Scientist: This site on an AbfB domain-containing protein from Actinoplanes mixes hydrophobic strand residues with loops rich in glycine, alanine and proline. How does a 64-residue minibinder cover the greasy part while satisfying the polar backbone beside it?

The target is: MSLSSANAAGRYVTAPGGYVLLTAVGPDDPVAARRQATFQVVAGLNDRTCFSFRSADGRYLRHASWRLRLNPSDGSALFRGDATFCPQAGQPAGSVLLESSNYPGWFLRHRGDELWVDQFDGSPGFRADGSFLVRPALAD

The starting binder is: MRRRRAGRRFAEYSPEEREEIRREAAEIRRRFGDGFDSEEAILRYLKEYYPGDVLEIIAYLNEQ

Co-folded model of the target and the binder:
């Protein structure tokens, strides 16, 4: 699966390195770029009613110091909490907000091309930045 | 070989089983109208009946 921003068309959650970015990716891009935007959704490491996002090389999307990163699991309870996200209805249709399992009320959102976990402030702007369209994988 | 629904992932569903989910989502939108209320209801339906596949099913529904 892939996650695109609902308010920044054609831009996807990508992990080209240790930090996660919102990057323009299309079907004609090299397979390596499309794989950086491709995640396996698994049962949440901290809560099986929620989800974790695993890359092909076995690393997980997780927040650390409020920034979204791609890291290998260290098996800790902290890592499991950081790597587990619980969906809520986003805006528009077909989108989700992704709430941190270990910080209720804190949601994944973009700040420009950076991905952060921030406390929901109730504003339409926050909701727009925190809404991600769940899409088919861009690469196998 | 037969597969139990409780142990099956969405990727293993038949086209008929997937279409049933699409029909139910469409029915929810018809009952609640298009907007936030129907999207919350769809998410609740998926969490109740397909808890391991919620995001994968949303991706499937978005392909239309």
């Amino acid at each position: 699966m892939s996650l695109s921003s609902a308010n920044a068309a054609g831009r996807y959650v990508t992990a080209p390195g240790g930090y996660v970015l919102l990057t323009a990716v299309g079907p004609d891009d090299p397979v390596a770029a499309r794989r950086q935007a491709t995640f396996q959704v698994v049962a949440g490491l901290n809560d099986r009613t929620c989800f974790s996002f695993r890359s092909a090389d076995g690393r997980y999307l997780r927040h650390a110091s409020w920034r979204l990163r791609l890291n290998p699991s260290d098996g800790s309870a902290l890592f499991r909490g950081d790597a587990t996200f619980c969906p809520q209805a986003g805006q528009p249709a077909g989108s989700v907000l992704l709430e941190s399992s270990n910080y209720p009320g804190w949601f994944l959102r973009h700040r420009g091309d950076e991905l952060w976990v921030d406390q929901f402030d109730g504003s339409p702007g926050f909701r727009a930045d925190g809404s991600f369209l769940v899409r088919p994988a861009l690469a196998d | 070989m037969r597969r139990r629904r409780a142990g099956r992932r969405f990727a293993e569903y038949s086209p008929e089983e997937r279409e049933e989910i699409r029909r139910e989502a469409a029915e929810i939108r018809r009952r609640f109208g298009d907007g936030f209320d129907s999207e919350e209801a769809i998410l609740r339906y998926l969490k109740e009946y397909y808890p391991g596949d919620v995001l994968e099913i949303i991706a499937y529904l978005n392909e239309q």

Colleague: Initially, binder helix 3 sets L55 among target M1, V41, F51, F53, P87 and V134, while helix 2 follows the target's 87–93 stretch. All structures and effects here are computed, and no experiment confirms them. Each variant is built on the best design so far, the reference, and compared with it.

Scientist: How does L43V look for binding?

Colleague: Promising: predicted binding improves. In binder helix 2, leucine rests against target Q88, whereas valine reaches both Q88 and A89. Binder L55 and I58 also gain contact with target V96, so the shorter side chain may let the helices settle closer. L43V joins the reference.

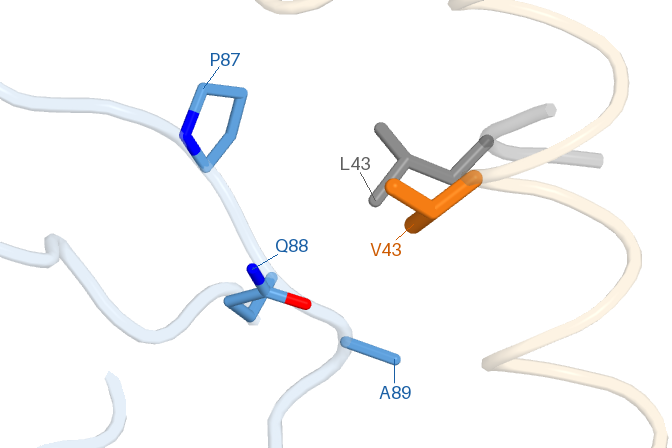
L43V near target P87, Q88 and A89, with the old side chain gray, the new one orange and target residues blue. Dashes in these pictures mark polar contacts in a single prediction; a bond that most other predictions lack is treated as absent in the text.

Scientist: Does R29M strengthen predicted binding?

Colleague: No, it gets far weaker, and the binder has no reliable placement. R29, in binder helix 1, has no consistent target contact, so the contacts don't explain this. Its charge might support the binder's own fold.

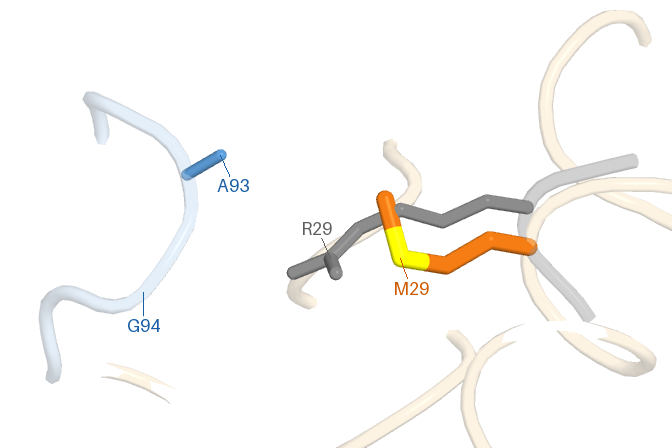
R29M overlaid on the earlier pose, near target A93 and G94.

Scientist: Is the L55R variant expected to bind more tightly than the reference?

Colleague: No; predicted binding is much weaker, with no trustworthy pose. Binder L55 nestles among target V41, F51, F53, P87 and V96. Arginine would bring a charge into that hydrophobic pocket, probably with nothing to repay the loss of its surrounding water.

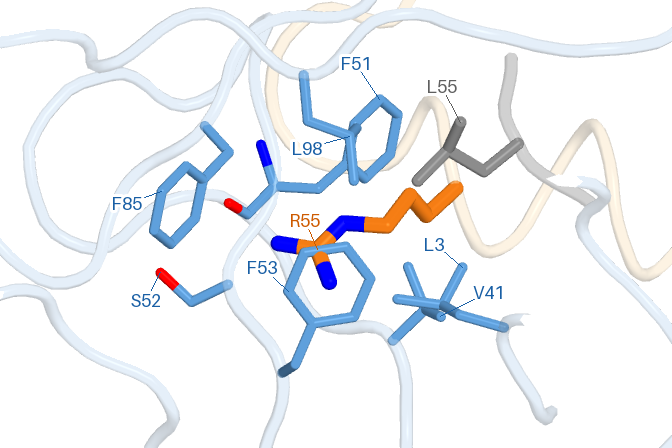
L55R overlaid on the earlier pose, with target V41, F51, F53 and L98.

Scientist: Compare the variant carrying E39P, V43A and P51Q with the reference. Which should bind more tightly?

Colleague: The reference, by a wide predicted margin; the variant finds no convincing position. In the reference, binder E39 touches target A93 and hydrogen-bonds to the G94 backbone, V43 meets Q88 and A89, and loop residue P51 grazes T49 and F51. Proline could disrupt helix 2, and alanine offers less surface, but no single mutation can be blamed.

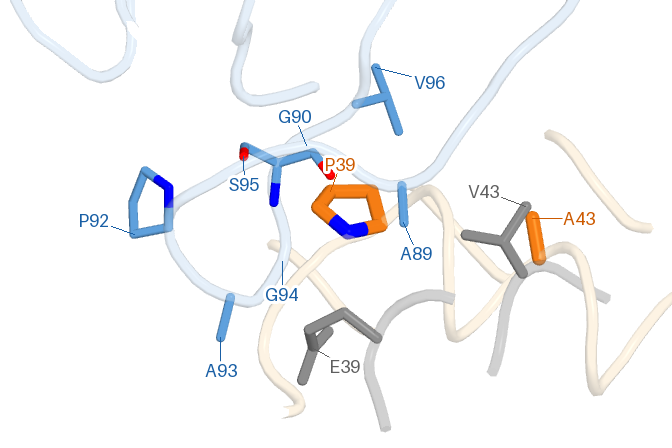
E39P and V43A overlaid on the earlier pose, beside target A89, A93 and G94.

Scientist: Does A59W strengthen the binder's modelled hold on the target?

Colleague: No, predicted binding gets weaker. Alanine in binder helix 3 touches target V134, and tryptophan adds M1, R135 and P136. However, binder L55 loses target V41 and P87. The bulky ring may gain its contacts at the cost of shifting the helix.

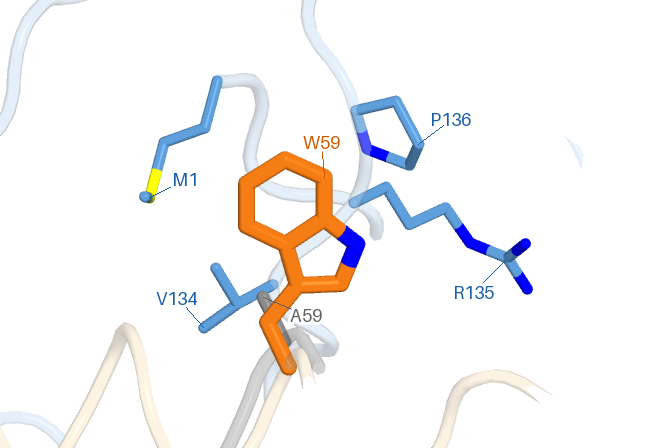
A59W with target M1, V134, R135 and P136.

Scientist: Would S38A, E39Q and G52E together be a step backward?

Colleague: No, a large step forward in predicted binding. Binder Q39 keeps glutamate's contact with target A93 and hydrogen bond to the G94 backbone, adds one to the S95 backbone, and lies against A89 and G94. Its amide can donate hydrogen bonds as well as accept them, which plausibly suits exposed backbone.

In the binder loop, G52 only skims target F51, whereas E52 forms a salt bridge with R48. Position 38 has no lasting target contact either way, though alanine generally favors helices. Elsewhere, binder F36 gains target G90, I58 trades V96 for V134, and N62 bonds to the V134 backbone. The credit can't be divided, and all three mutations enter the reference.

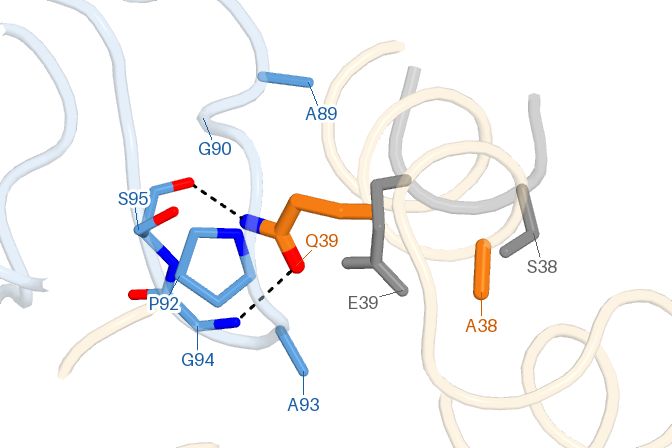
E39Q and S38A beside target A89, A93, G94 and S95.

Scientist: How does the combination of K47R, P51E and D53L look?

Colleague: Poor; predicted binding deteriorates sharply, and the pose becomes uncertain. In the reference, K47 in binder helix 2 leans on target P87 and hydrogen-bonds to its backbone. In the following loop, P51 meets target T49 and D53 brushes F51. Arginine changes the donor's shape and losing proline may loosen the loop, but this variant can't separate the causes.

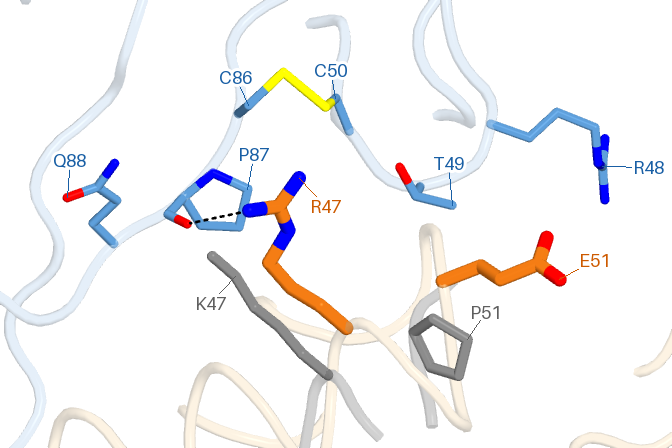
K47R and P51E near target R48, T49 and P87.

Scientist: Do R4D, D34I and P51S strengthen predicted binding?

Colleague: No, it gets much weaker. All three lie in binder loops. Position 4 stays clear of the target, I34 loses aspartate's faint contact with A93, and S51 only skims T49 and F51, where proline sits firmly on T49. Binder L55 also loses target P87, and E56 loses M1. Proline's rigidity may help position helix 3, although other mutations accompany both this replacement and the earlier ones.

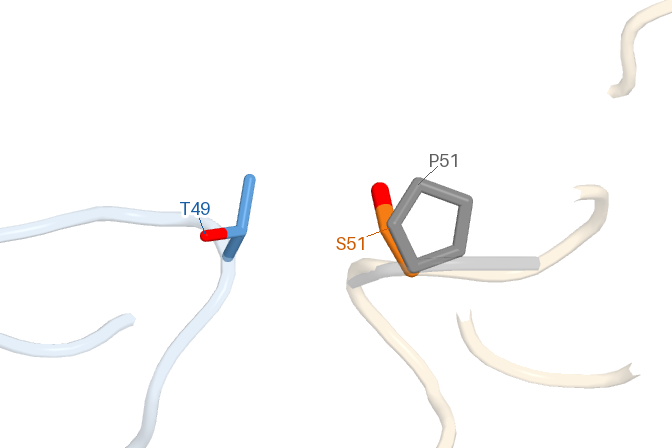
P51S beside target T49.

Scientist: Is the V54K variant predicted to bind more tightly than the reference?

Colleague: No; far more weakly, and it has no dependable pose. V54, at the start of binder helix 3, rests on target F51 and P87. A compact nonpolar side chain suits those rings, while a long, charged lysine is probably hard to accommodate.

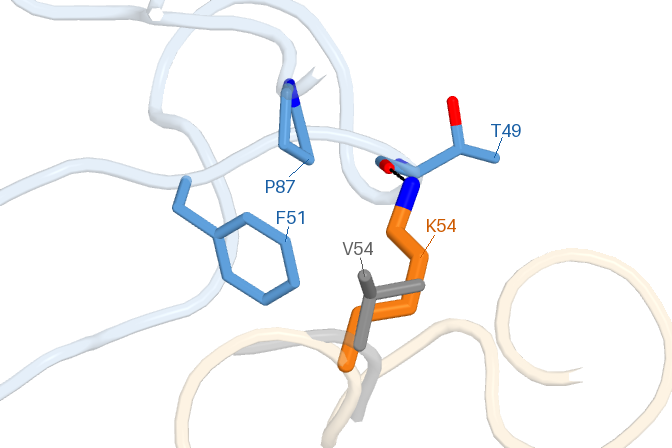
V54K with target T49, F51 and P87.

Scientist: Which should bind more tightly, the reference or a variant with R9K, F36L and L55F?

Colleague: The reference does, by far, in the prediction. Binder loop position 9 loses a glancing contact with target V41. In helix 2, F36 lies along target A89, G90 and Q91, whereas L36 meets R127 instead. F55 keeps leucine's partners and adds target M1, L98 and V134.

Meanwhile, binder E40 gains target A89, but Q39 loses A89 and G94, including the G94 hydrogen bond. A larger residue in the pocket could displace helix 2, though the other mutations could also contribute.

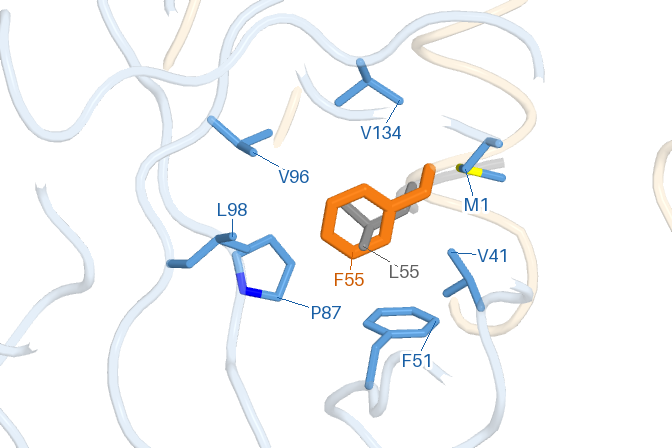
L55F among target M1, V41, F51, P87, V96, L98 and V134.

Scientist: Does L55W strengthen the binder's expected hold?

Colleague: No, predicted binding gets far weaker, and the binder can't be placed with confidence. Tryptophan is hydrophobic, but probably too large for leucine's space among target V41, F51, F53, P87 and V96. Taken with the arginine and phenylalanine variants, this suggests that the pocket selects for shape as well as greasiness.

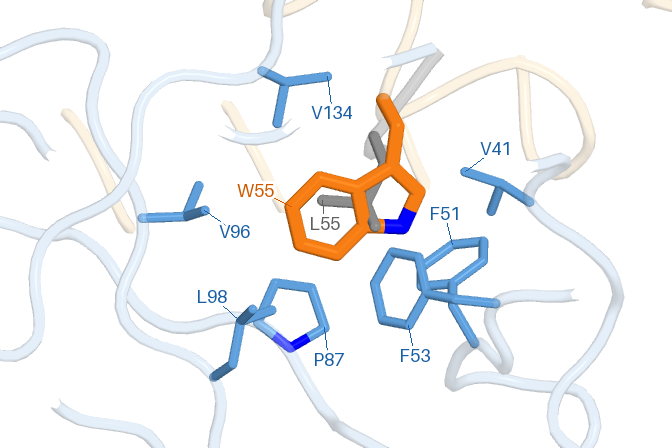
L55W among target V41, F51, F53, P87 and V96.

Scientist: Would A59L be a step backward?

Colleague: No, a step forward for predicted binding. Here binder A59 touches target M1 and V134, and leucine extends to R135 and P136. Binder K47 and L55 stop nestling against target P87, and Q39 against G94, but the hydrogen bonds remain.

Tryptophan reaches the same target residues and fares worse. Leucine, smaller and more flexible, may fill the space with less disturbance, and this time L55 keeps target V41. A59L is carried forward.

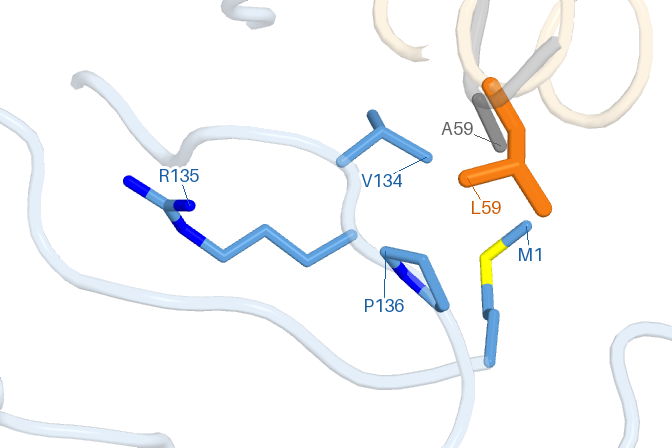
A59L with target M1, V134, R135 and P136.

Scientist: How does N62Y look for binding?

Colleague: Poor; predicted binding falls steeply, with no credible pose. N62, late in binder helix 3, sits against target G94 and hydrogen-bonds to the backbones of G94 and V134. Its short amide bridges a loop and a strand, an arrangement that tyrosine's large ring and distant hydroxyl probably can't reproduce.

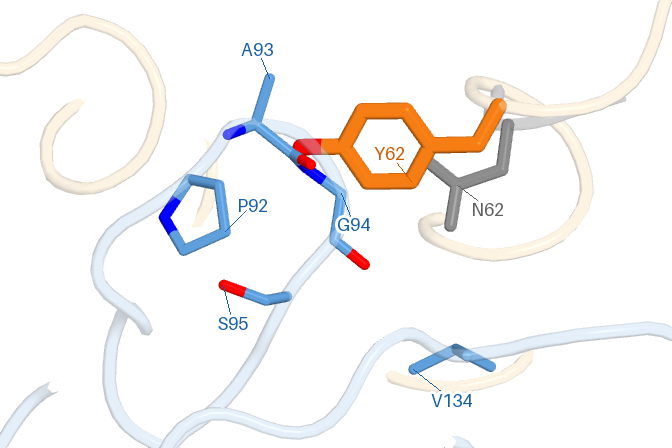
N62Y overlaid on the earlier pose, near target G94, S95 and V134.

Scientist: Does D53L alone strengthen predicted binding?

Colleague: No, it stays about the same, so the reference keeps D53. Either side chain at this binder loop position only brushes target F51, so leucine likely buries little extra surface. This points to K47R, P51E or the combination as the trouble in the earlier variant containing D53L, though the reference has since gained L59.

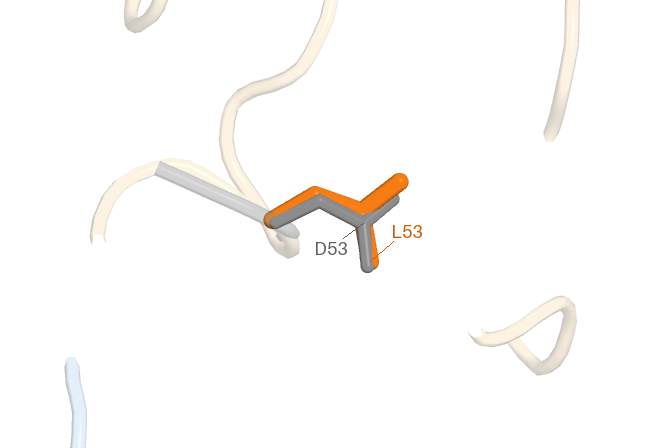
D53L, with no target residue close enough to be drawn.

Scientist: With F36M, K47N and E63Q, is the binder expected to bind more tightly than the reference?

Colleague: No; predicted binding is far weaker, and its placement is unresolved. In the reference, binder F36 covers target A89, G90 and Q91, K47 bonds to the P87 backbone, and E63, ending helix 3, touches P136. Asparagine may be too short to replace lysine. Both variants that alter K47 fare badly, but neither isolates it.

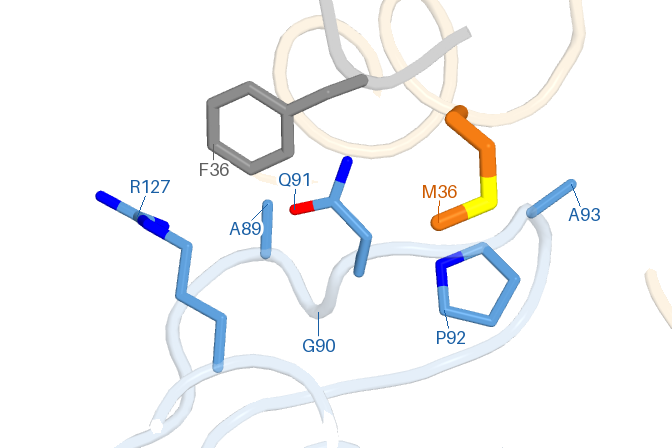
F36M overlaid on the earlier pose, near target A89, G90, Q91 and R127.

Scientist: Compare the Q39H variant with the reference. Which should bind more tightly?

Colleague: Neither; they look equivalent in the prediction, and Q39 stays. Binder H39 retains target A89, A93 and the S95 backbone bond, rests against G94, and swaps the G94 hydrogen bond for one to the P92 backbone. Binder E40 gains target A89, while R9 comes near the like charge of target R48. Histidine can also donate and accept hydrogen bonds, which may explain why it substitutes well.

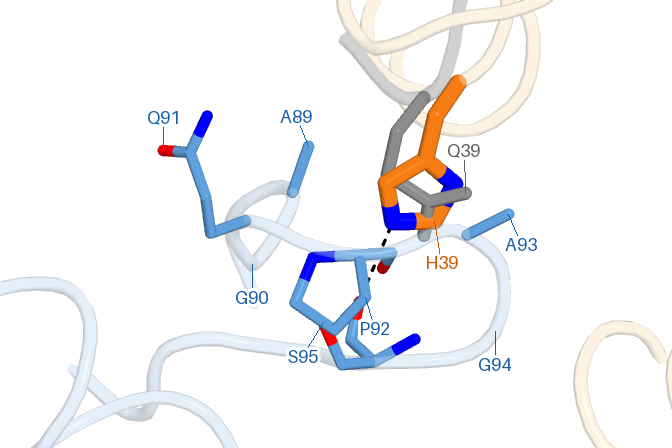
Q39H with target A89, P92, A93, G94 and S95.

Scientist: Does F36L alone strengthen the binder's modelled hold?

Colleague: No, predicted binding stays roughly where it was, and F36 is retained. Leucine keeps target Q91 and exchanges A89 and G90 for R127, while binder E40 picks up A89. An aromatic ring appears unnecessary here. That shifts suspicion in the earlier R9K, F36L and L55F variant toward L55F, without clearing R9K or their combined effect.

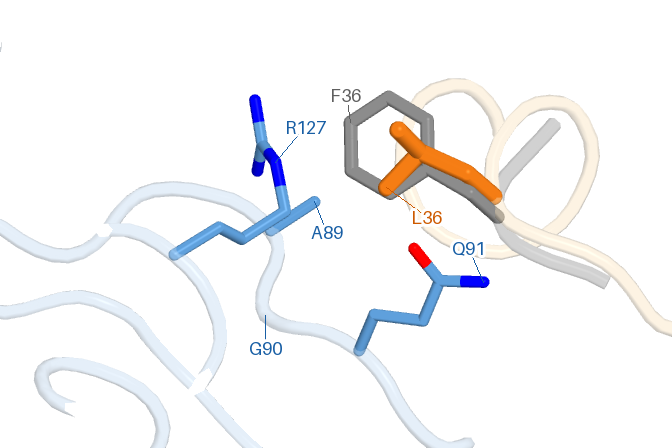
F36L with target A89, G90, Q91 and R127.

Scientist: Which design comes out best overall?

Colleague: The one carrying S38A, E39Q, L43V, G52E and A59L. Its interface is confidently modelled, and its predicted binding is far better than the starting binder's.

Its sequence is: MRRRRAGRRFAEYSPEEREEIRREAAEIRRRFGDGFDAQEAIVRYLKEYYPEDVLEIILYLNEQ

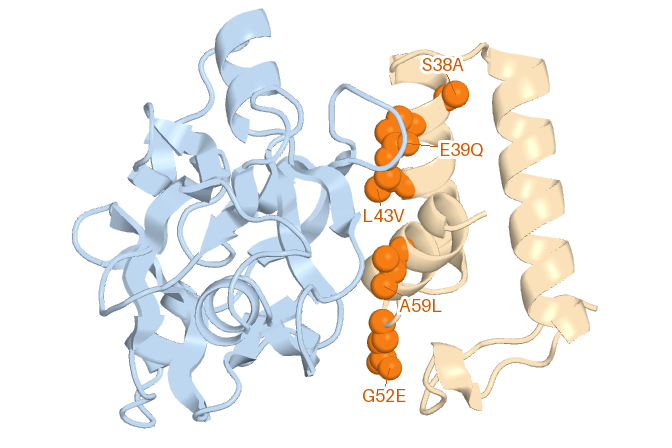
The final complex, with the target pale blue, the binder pale orange and side chains that differ from the start as orange spheres.

Scientist: So what does this target want from a binder?

Colleague: The predictions favor moderately sized aliphatic side chains on binder helix 3: L55 in the pocket around target V41, F51, F53 and V96, V54 against F51 and P87, and L59 across M1 and V134 to P136. I58 also meets target V134, though it is never varied. On helix 2, they favor valine over leucine at 43 and accept phenylalanine or leucine at 36.

Around that core, they favor polar groups that reach the target backbone: binder N62 for G94 and V134, and glutamine or histidine at 39 for the loop leading into S95. Binder K47 bonding to target P87, P51 against T49, and E52 pairing with R48 look worth keeping, although that evidence comes only from combined mutations.

The predictions argue against positive charge at binder 54 or 55, tryptophan at 55 or 59, tyrosine at 62, and probably phenylalanine at 55. They also favor keeping R29, despite its lack of steady contact. Touching more of the target is no guarantee of better predicted binding; the side chain apparently has to fit without unseating its neighbors.